The target was the PH domain of human pleckstrin homology domain-containing family A member 1: AVIKAGYCVKQGAVMKNWKRRYFQLDENTIGYFKSELEKEPLRVIPLKEVHKVQECKQSDIMMRDNLFEIVTTSRTFYVQADSPEEMHSWIKAVSGAIV

The starting binder was an antibody Fv: VH: QVQLQESGAELVRPGASVKLSCKASGYTFTIYFMNWVKQRPGQGLEWIGNIYPSKNLINYNQKFKDKATLTVDKSSNTAYIQLSSPTSEDSAVYYCTRFSAYEAYWGQGTTLTVSA VL: DIQLTQSPALMSASPGEKVTMTCSASSSVNYMYWYQQKPRSSPKPWIYLTSKLESGVPARFSGSGSGTSYSLTISSMEAEDAATYYCQQADIDSWTFGGGTKLELK

Folding the sequences together gives this model.
């Protein structure tokens, strides 16, 4: 069952470009799609491979507000929400699902 | 207790397709990636790919995408790796492994020998 | 793809010596994992999340590092520590292992 879903802007790992993605959280995974209409995800991240989710400390350096990070076993996904409230809502939802 | 029980050693002729299995128990099979790792005699470890059973999502190391096919049978909690057109280069021990940020479990390994 | 380079490929140590081996990543990773493997055995998880010891691993082992540079240290070599050690990064869809450091008792 989907716990939270919605559009966010995500930084690409190599090119550092920012792309709009449809994120979807369920009790076991957080994933993202090219759009809400796509059936196949671009990425599925098992929550068991997530170490922590937190507000991004480097938001000033990245020149973007409302950033949070999903810290996994190898890489960190940088994600921008539409507002500070939505950012904290995502952090709370993902952190709660990890527990 | 988590256990990954792999199928027994295999001896095959070149070109004869082979399918190795990894039966999981002691955890919820469908919500973890199952990974496969190859190790040739006297050599290091190579990641082949993984599969997330509940979503049937598969990732391959590009080196192996034309060699290996990963599948699962969710009803028996079993993961499979099928090797197409085996050659001597495919002779190795094949491990299945379940990984998370805090825990890793490995099968005992299956030795595959491809002989002429 | 993230490449992991382990150094040295082969080393020897006498009982009681401090041992340090390294693992360099071609780009930054969050955590490094280490495995111990003895002949005719599967790899054993040894160190996780860079610095945390698996259950049963002697306290003389430690792991450290960040970014692109990681190390495994044995504070005082014992005979049972002779083995090959592999480092690993565990990106969700692209794992990489280092080539290994073979540690021999001298």
């Amino acid at each position: 069952a989907v716990i939270k879903a919605g559009y966010c802007v995500k930084q690409g790992a190599v090119m550092k470009n920012w792309k709009r993605r449809y994120f979807q959280l369920d009790e076991n995974t957080i994933g993202y799609f090219k759009s809400e209409l796509e059936k196949e995800p671009l990425r599925v991240i098992p929550l068991k491979e997530v170490h922590k989710v937190q507000e991004c400390k480097q938001s000033d350096i990245m020149m973007r507000d409302n950033l949070f990070e999903i810290v996994t076993t190898s890489r960190t996904f940088y994600v921008q929400a539409d507002s500070p409230e939505e950012m904290h809502s995502w952090i709370k939802a993902v952190s709660g699902a990890i527990v | 207790q988590v256990q990954l029980q792999e199928s027994g050693a295999e001896l095959v002729r070149p070109g004869a397709s082979v399918k190795l299995s990894c039966k999981a128990s002691g955890y919820t099979f469908t919500i973890y990636f199952m990974n496969w790792v190859k190790q040739r005699p006297g050599q290091g470890l190579e990641w082949i790919g993984n599969i997330y059973p509940s979503k049937n999502l598969i990732n391959y190391n590009q080196k192996f995408k034309d060699k290996a096919t990963l599948t699962v049978d969710k009803s028996s909690n079993t993961a499979y790796i099928q090797l197409s057109s085996p050659t001597s280069e495919d002779s190795a021990v094949y491990y299945c492994t379940r990984f998370s940020a805090y825990e890793a479990y490995w099968g005992q390994g299956t030795t595959l020998t491809v002989s002429a | 793809d993230i490449q992991l380079t382990q150094s040295p490929a082969l080393m020897s140590a006498s009982p009681g010596e401090k041992v340090t081996m390294t693992c360099s990543a071609s780009s930054s990773v969050n955590y490094m994992y280490w495995y111990q493997q003895k002949p005719r055995s599967s790899p054993k998880p040894w160190i996780y999340l860079t610095s945390k010891l698996e259950s049963g691993v002697p306290a003389r082992f430690s792991g450290s590092g960040s970014g692109t540079s990681y190390s495994l240290t044995i504070s005082s070599m014992e005979a049972e520590d002779a083995a090959t050690y592999y480092c690993q990064q565990a990106d969700i869809d692209s794992w990489t292992f280092g080539g290994g450091t073979k540690l021999e008792l001298k």

The site ran from Asp26 to Thr29, Pro41 to His51 and Val71 to Thr76, across strands and loops of the target. Numbering is sequential along each chain; antibody residues are marked VH or VL, and unmarked residues are the target's. All structures and binding effects described here were computed, not measured.

The first step combined VL Ser28 to Lys with VL Asp91 to Glu. The serine had grazed Ser74, and the aspartate had rested against Arg75. Predicted affinity was about unchanged, and the starting design remained the current lead. The glutamate kept that contact, added a salt bridge to Arg43 and hydrogen-bonded to Ser74, while the lysine found no lasting partner. Losses nearby, including a backbone hydrogen bond from VL Tyr31 to Thr73, may have offset the gains.

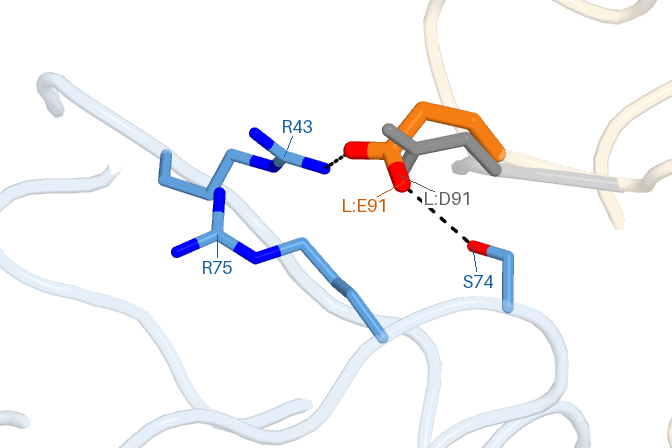
VL Asp91 to Glu beside Arg43, Ser74 and Arg75, with the old side chain gray, the new one orange and target residues blue. These views use one predicted model apiece and draw its polar contacts as dashes; the discussion ignores those that don't recur across predictions.

VL Ile92 to Asp altered a CDR-L3 residue that lay against Ile45, Thr72 and Phe77. The predicted effect was strongly negative. The variant could not be placed reliably on the target, probably because a charged group is costly to bury on this largely nonpolar patch.

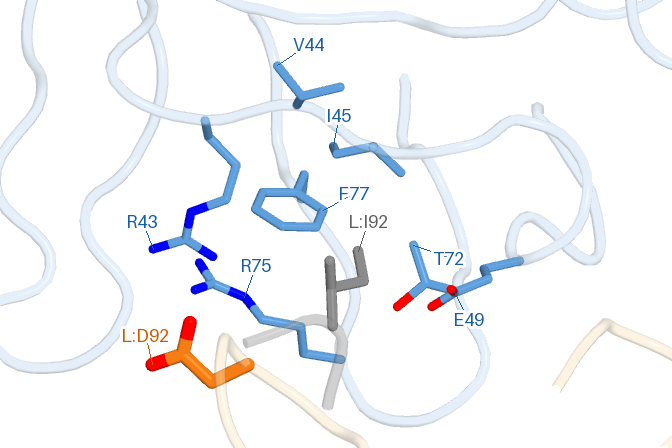
VL Ile92 to Asp, overlaid on the earlier pose, near Ile45, Thr72 and Phe77.

In CDR-H3, VH Ala101 to Leu enlarged a residue whose backbone hydrogen-bonded to that of Lys48. It came out far ahead in the prediction and became the current lead. Leucine kept the bond and packed against Glu49, His51 and Thr73. Filling that space apparently outweighed the loss of a hydrogen bond between VH Tyr102 and His51.

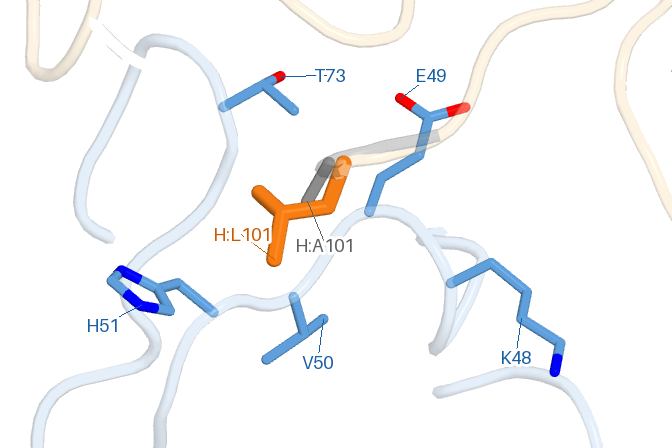
VH Ala101 to Leu among Lys48, Glu49, His51 and Thr73.

Next, VH Tyr52 to Met replaced a CDR-H2 ring that sat on Thr29 and Pro46. Predicted affinity was much lower, and no dependable binding mode emerged. Aromatic rings pack well against proline, and flexible methionine probably could not supply the same broad face.

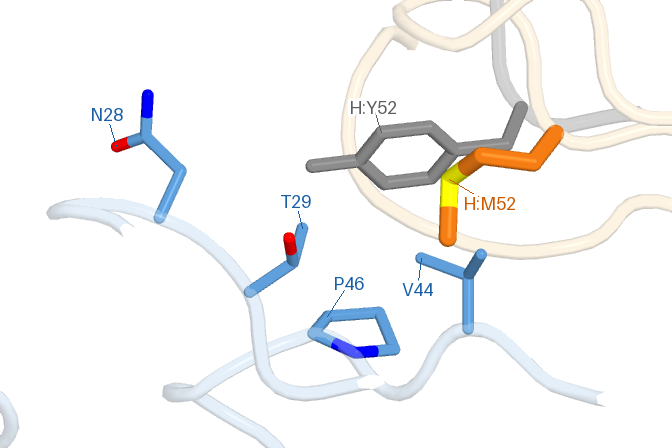
VH Tyr52 to Met near Thr29, Val44 and Pro46.

VH Leu101 to Lys was paired with VL Asn30 to Asp. The leucine had contacted Glu49, His51 and Thr73; the asparagine, in CDR-L1, had hydrogen-bonded to Thr76 and the backbone of Thr72, Ser74 and Arg75. The pair fell far behind in the prediction, with its position on the target uncertain. Either mutation could have been responsible, since lysine brings charge into a packed site and aspartate lacks the amide's ability to donate hydrogen bonds.

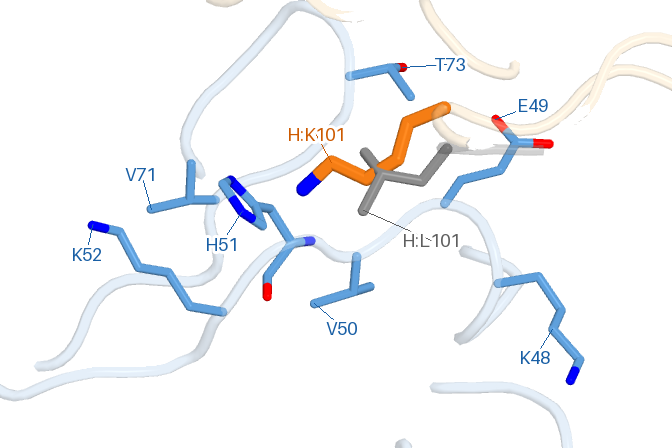
VH Leu101 to Lys, overlaid on the earlier pose, near Glu49, His51 and Thr73.

VH Lys55 to Phe changed a CDR-H2 residue that formed a salt bridge with Asp26 and touched Thr29 and Val44. The predicted effect was neutral, so lysine stayed. Phenylalanine kept only the Val44 contact, and VH Tyr52 now reached Val44 too. Nonpolar packing may have compensated for the salt bridge.

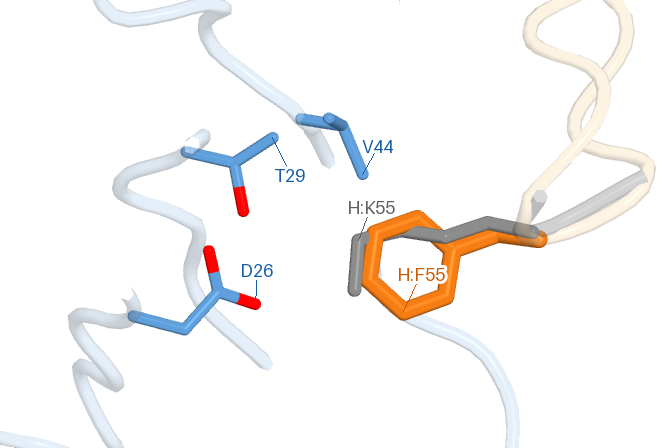
VH Lys55 to Phe beside Asp26, Thr29 and Val44.

VL Ile92 to Val shortened a side chain that by then touched Ile45, Glu49 and Thr72. The variant came out level in the prediction and was not adopted. Valine settled against Ile45 and Pro46, suggesting that this patch accepted a smaller residue provided it stayed nonpolar.

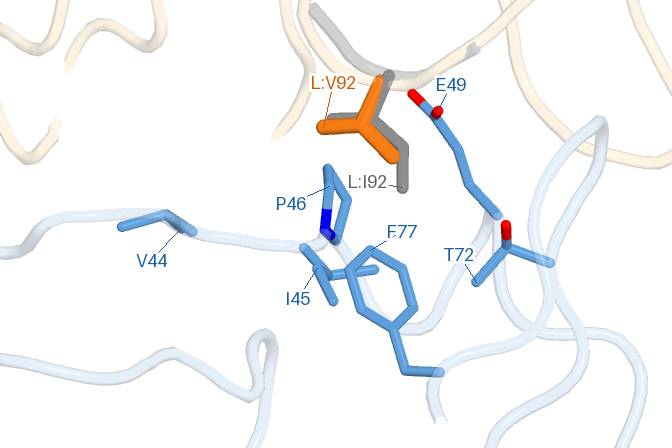
VL Ile92 to Val near Ile45, Pro46, Glu49 and Thr72.

The following step, VH Ser100 to Val, concerned a CDR-H3 residue lying against Lys48. Predicted affinity was lower. Valine touched the same lysine, so the contacts did not explain the decline.

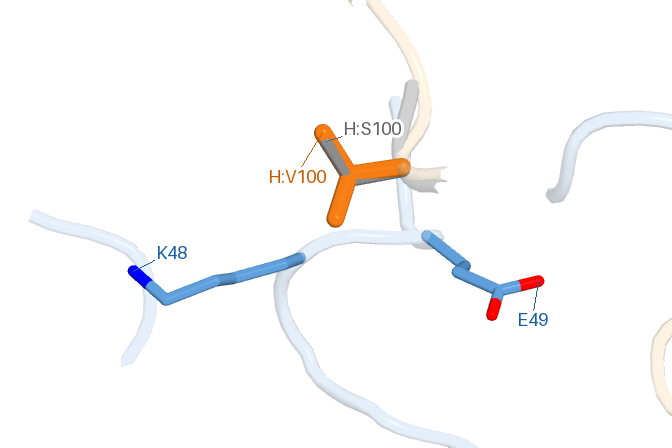
VH Ser100 to Val beside Lys48 and Glu49.

VL Asn30 to His was made together with VL Ala90 to Val. The asparagine had bonded along the stretch from Thr72 to Thr76, and the alanine's backbone had hydrogen-bonded to Thr73. The predicted effect was sharply negative, and the complex could not be modelled with confidence. Both replacements were bulkier, and either may have crowded the target's loop.

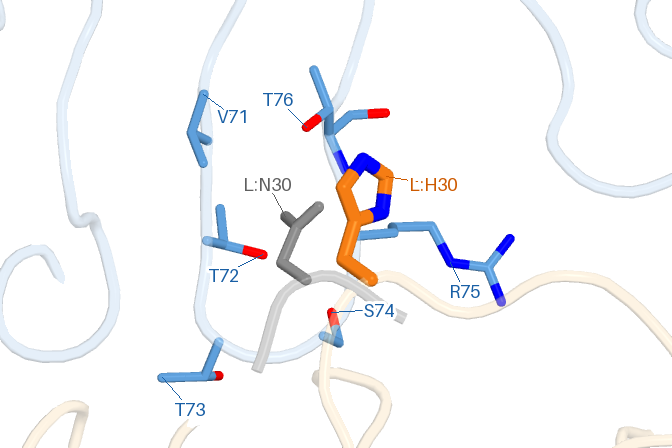
VL Asn30 to His beside the segment from Val71 to Thr76.

VH Leu57 to Phe enlarged a CDR-H2 residue that had touched only Val44. Predicted affinity was higher, making this the current lead. The ring spread over Pro41, Leu42, Arg43 and Val44, and VH Tyr52 also gained contact with Val44. Wider coverage of this strand was the likely benefit.

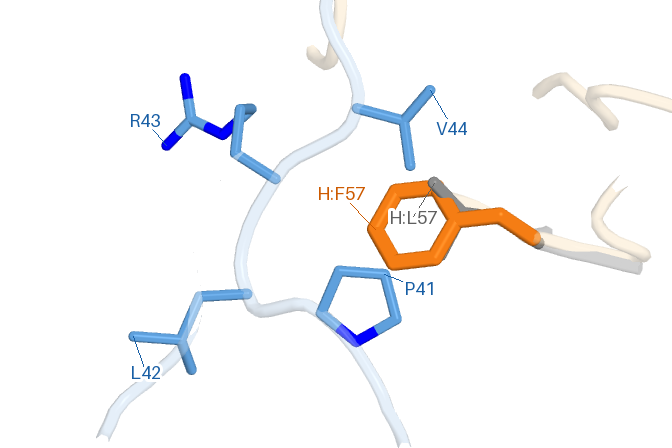
VH Leu57 to Phe along Pro41, Leu42, Arg43 and Val44.

VL Tyr31 to Phe was then combined with VL Lys52 to Asn. The tyrosine had packed against His51 and Thr73 and hydrogen-bonded to His51; the lysine, in CDR-L2, had no persistent contact. The predicted effect was positive, and both mutations were carried forward. Phenylalanine lost the bond to His51 but kept the packing and made a backbone hydrogen bond with Thr73, while the asparagine stayed clear of the target. VL Val29 and VL Asp91 gained contacts with Ser74. The loop may have been seated better, though neither mutation could be credited alone.

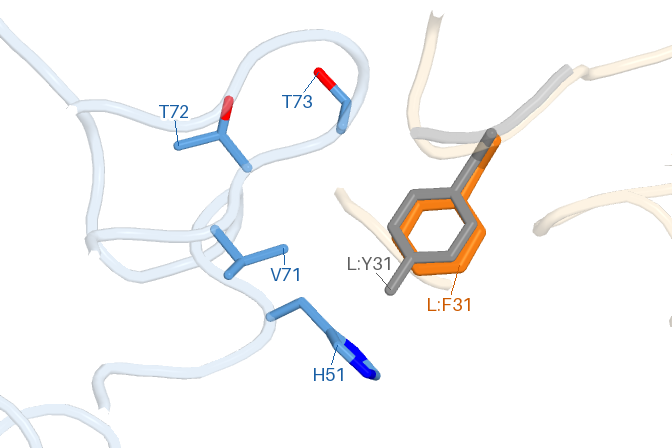
VL Tyr31 to Phe near His51 and Thr73.

VH Tyr52 to His exchanged the ring now resting on Thr29, Val44 and Pro46. This came out well behind in the prediction, without a trustworthy model of the complex. Taken with the methionine variant, it suggested that neither a nonpolar chain nor a smaller, more polar ring could replace tyrosine's large face.

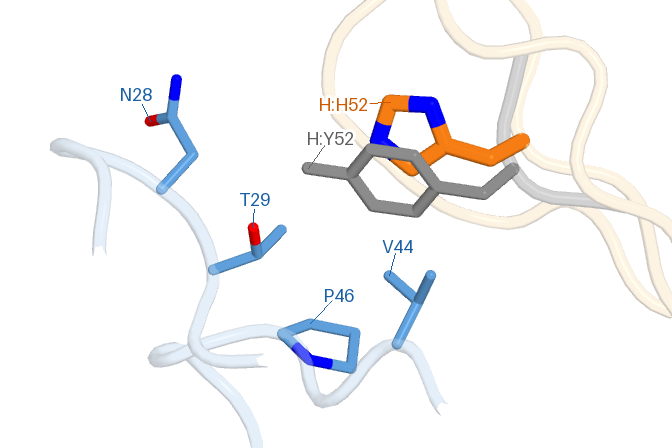
VH Tyr52 to His, overlaid on the earlier pose, near Thr29, Val44 and Pro46.

Another step joined VH Phe99 to Ser with VL Phe31 to Tyr. Both rings had pressed on Thr73, the VL one on His51 as well. Predicted affinity fell. The serine only brushed Glu49, and although the tyrosine regained its hydrogen bond to His51, VL contacts with Ser74 were lost. Uncovering Thr73 was a plausible cost, but the two mutations were not separated.

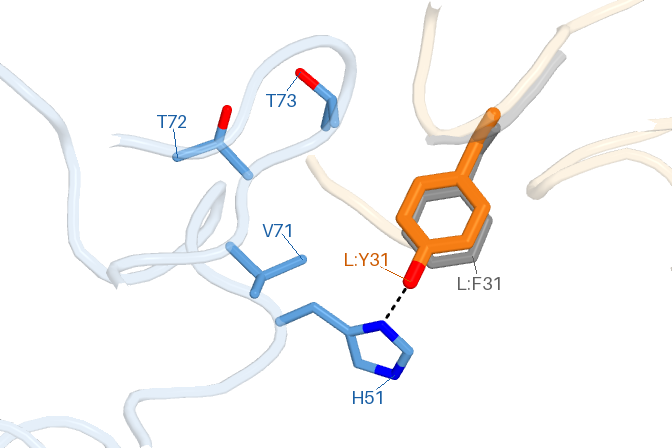
VL Phe31 to Tyr near His51 and Thr73.

In CDR-H1, VH Ile31 to Asn altered a residue touching Asn28. Predicted affinity held steady, and isoleucine was retained. Asparagine made the same contact, which apparently depended little on polarity.

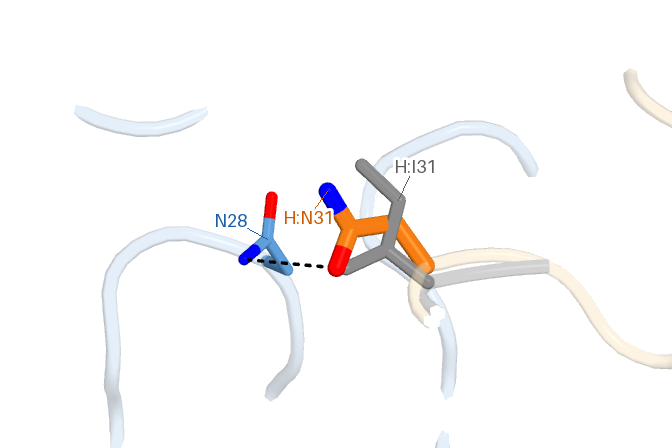
VH Ile31 to Asn beside Asn28.

VL Asn30 to Ser shortened the residue bonded along Thr72 to Thr76. The predicted effect was negative. Serine still hydrogen-bonded to Ser74 and Thr76 but missed the backbone of Thr72 and Arg75, and VL Phe31 lost its backbone bond to Thr73. New contacts, including a salt bridge from VL Asp91 to Arg43, did not compensate. The amide's reach and bonding geometry probably mattered.

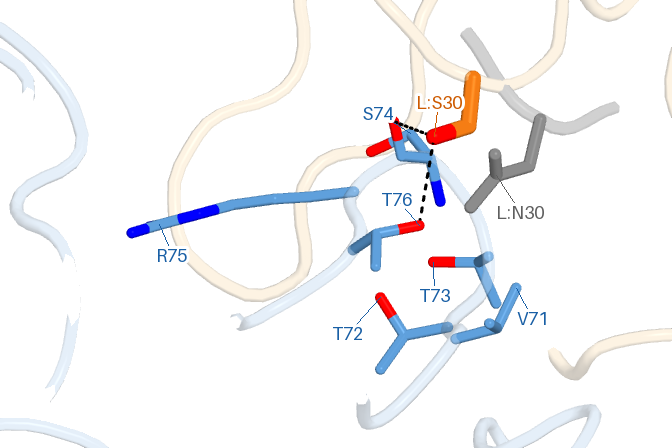
VL Asn30 to Ser beside the segment from Val71 to Thr76.

VH Leu101 to Phe replaced a side chain now nestled against Lys48, Glu49, Val50, His51 and Thr73. Predicted affinity was far lower. The ring preserved the backbone bond and reached Thr72, but no longer packed on Lys48 or Val50, and VH Ser100 also lost touch with Lys48. The space seemed to suit leucine, with alanine too small and phenylalanine too large or rigid.

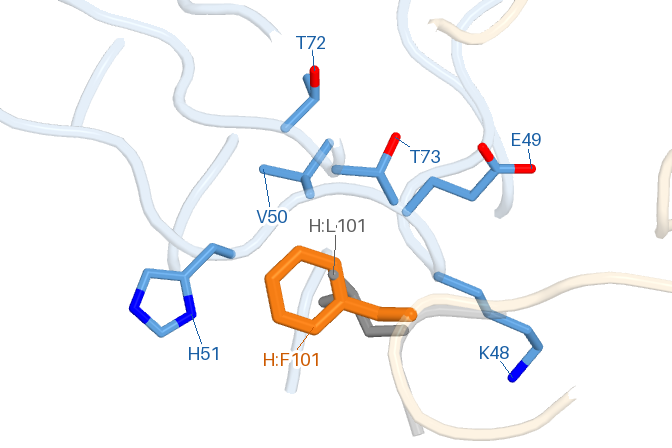
VH Leu101 to Phe among Lys48 to His51, Thr72 and Thr73.

The best design carried VH Leu57 to Phe, VH Ala101 to Leu, VL Tyr31 to Phe and VL Lys52 to Asn. It came out far ahead of the start in the prediction, with a confidently modelled interface.

Its sequence was: VH: QVQLQESGAELVRPGASVKLSCKASGYTFTIYFMNWVKQRPGQGLEWIGNIYPSKNFINYNQKFKDKATLTVDKSSNTAYIQLSSPTSEDSAVYYCTRFSLYEAYWGQGTTLTVSA VL: DIQLTQSPALMSASPGEKVTMTCSASSSVNFMYWYQQKPRSSPKPWIYLTSNLESGVPARFSGSGSGTSYSLTISSMEAEDAATYYCQQADIDSWTFGGGTKLELK

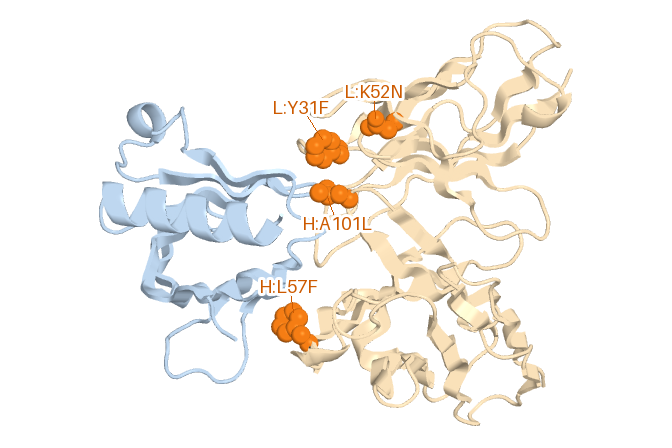
The final complex, with the target pale blue, the binder pale orange and side chains that differ from the start as orange spheres.

Against this target, the predictions favored fitted nonpolar packing alongside hydrogen bonds to the backbone. They favored leucine at VH 101 between Lys48 and Thr73, tyrosine at VH 52 over Pro46, phenylalanine at VH 57 along Pro41 to Val44, and isoleucine or valine at VL 92 against Ile45. Asparagine at VL 30 best suited the loop around Ser74. Phenylalanines at VH 99 and VL 31 covered Thr73, though their support came only from paired mutations. VH 31 and VH 55 tolerated the substitutions tried, and added salt bridges to Arg43 accompanied no predicted gain. The changes to avoid, by these predictions, were aspartate at VL 92, methionine or histidine at VH 52, valine at VH 100, phenylalanine at VH 101 and loss of the amide at VL 30.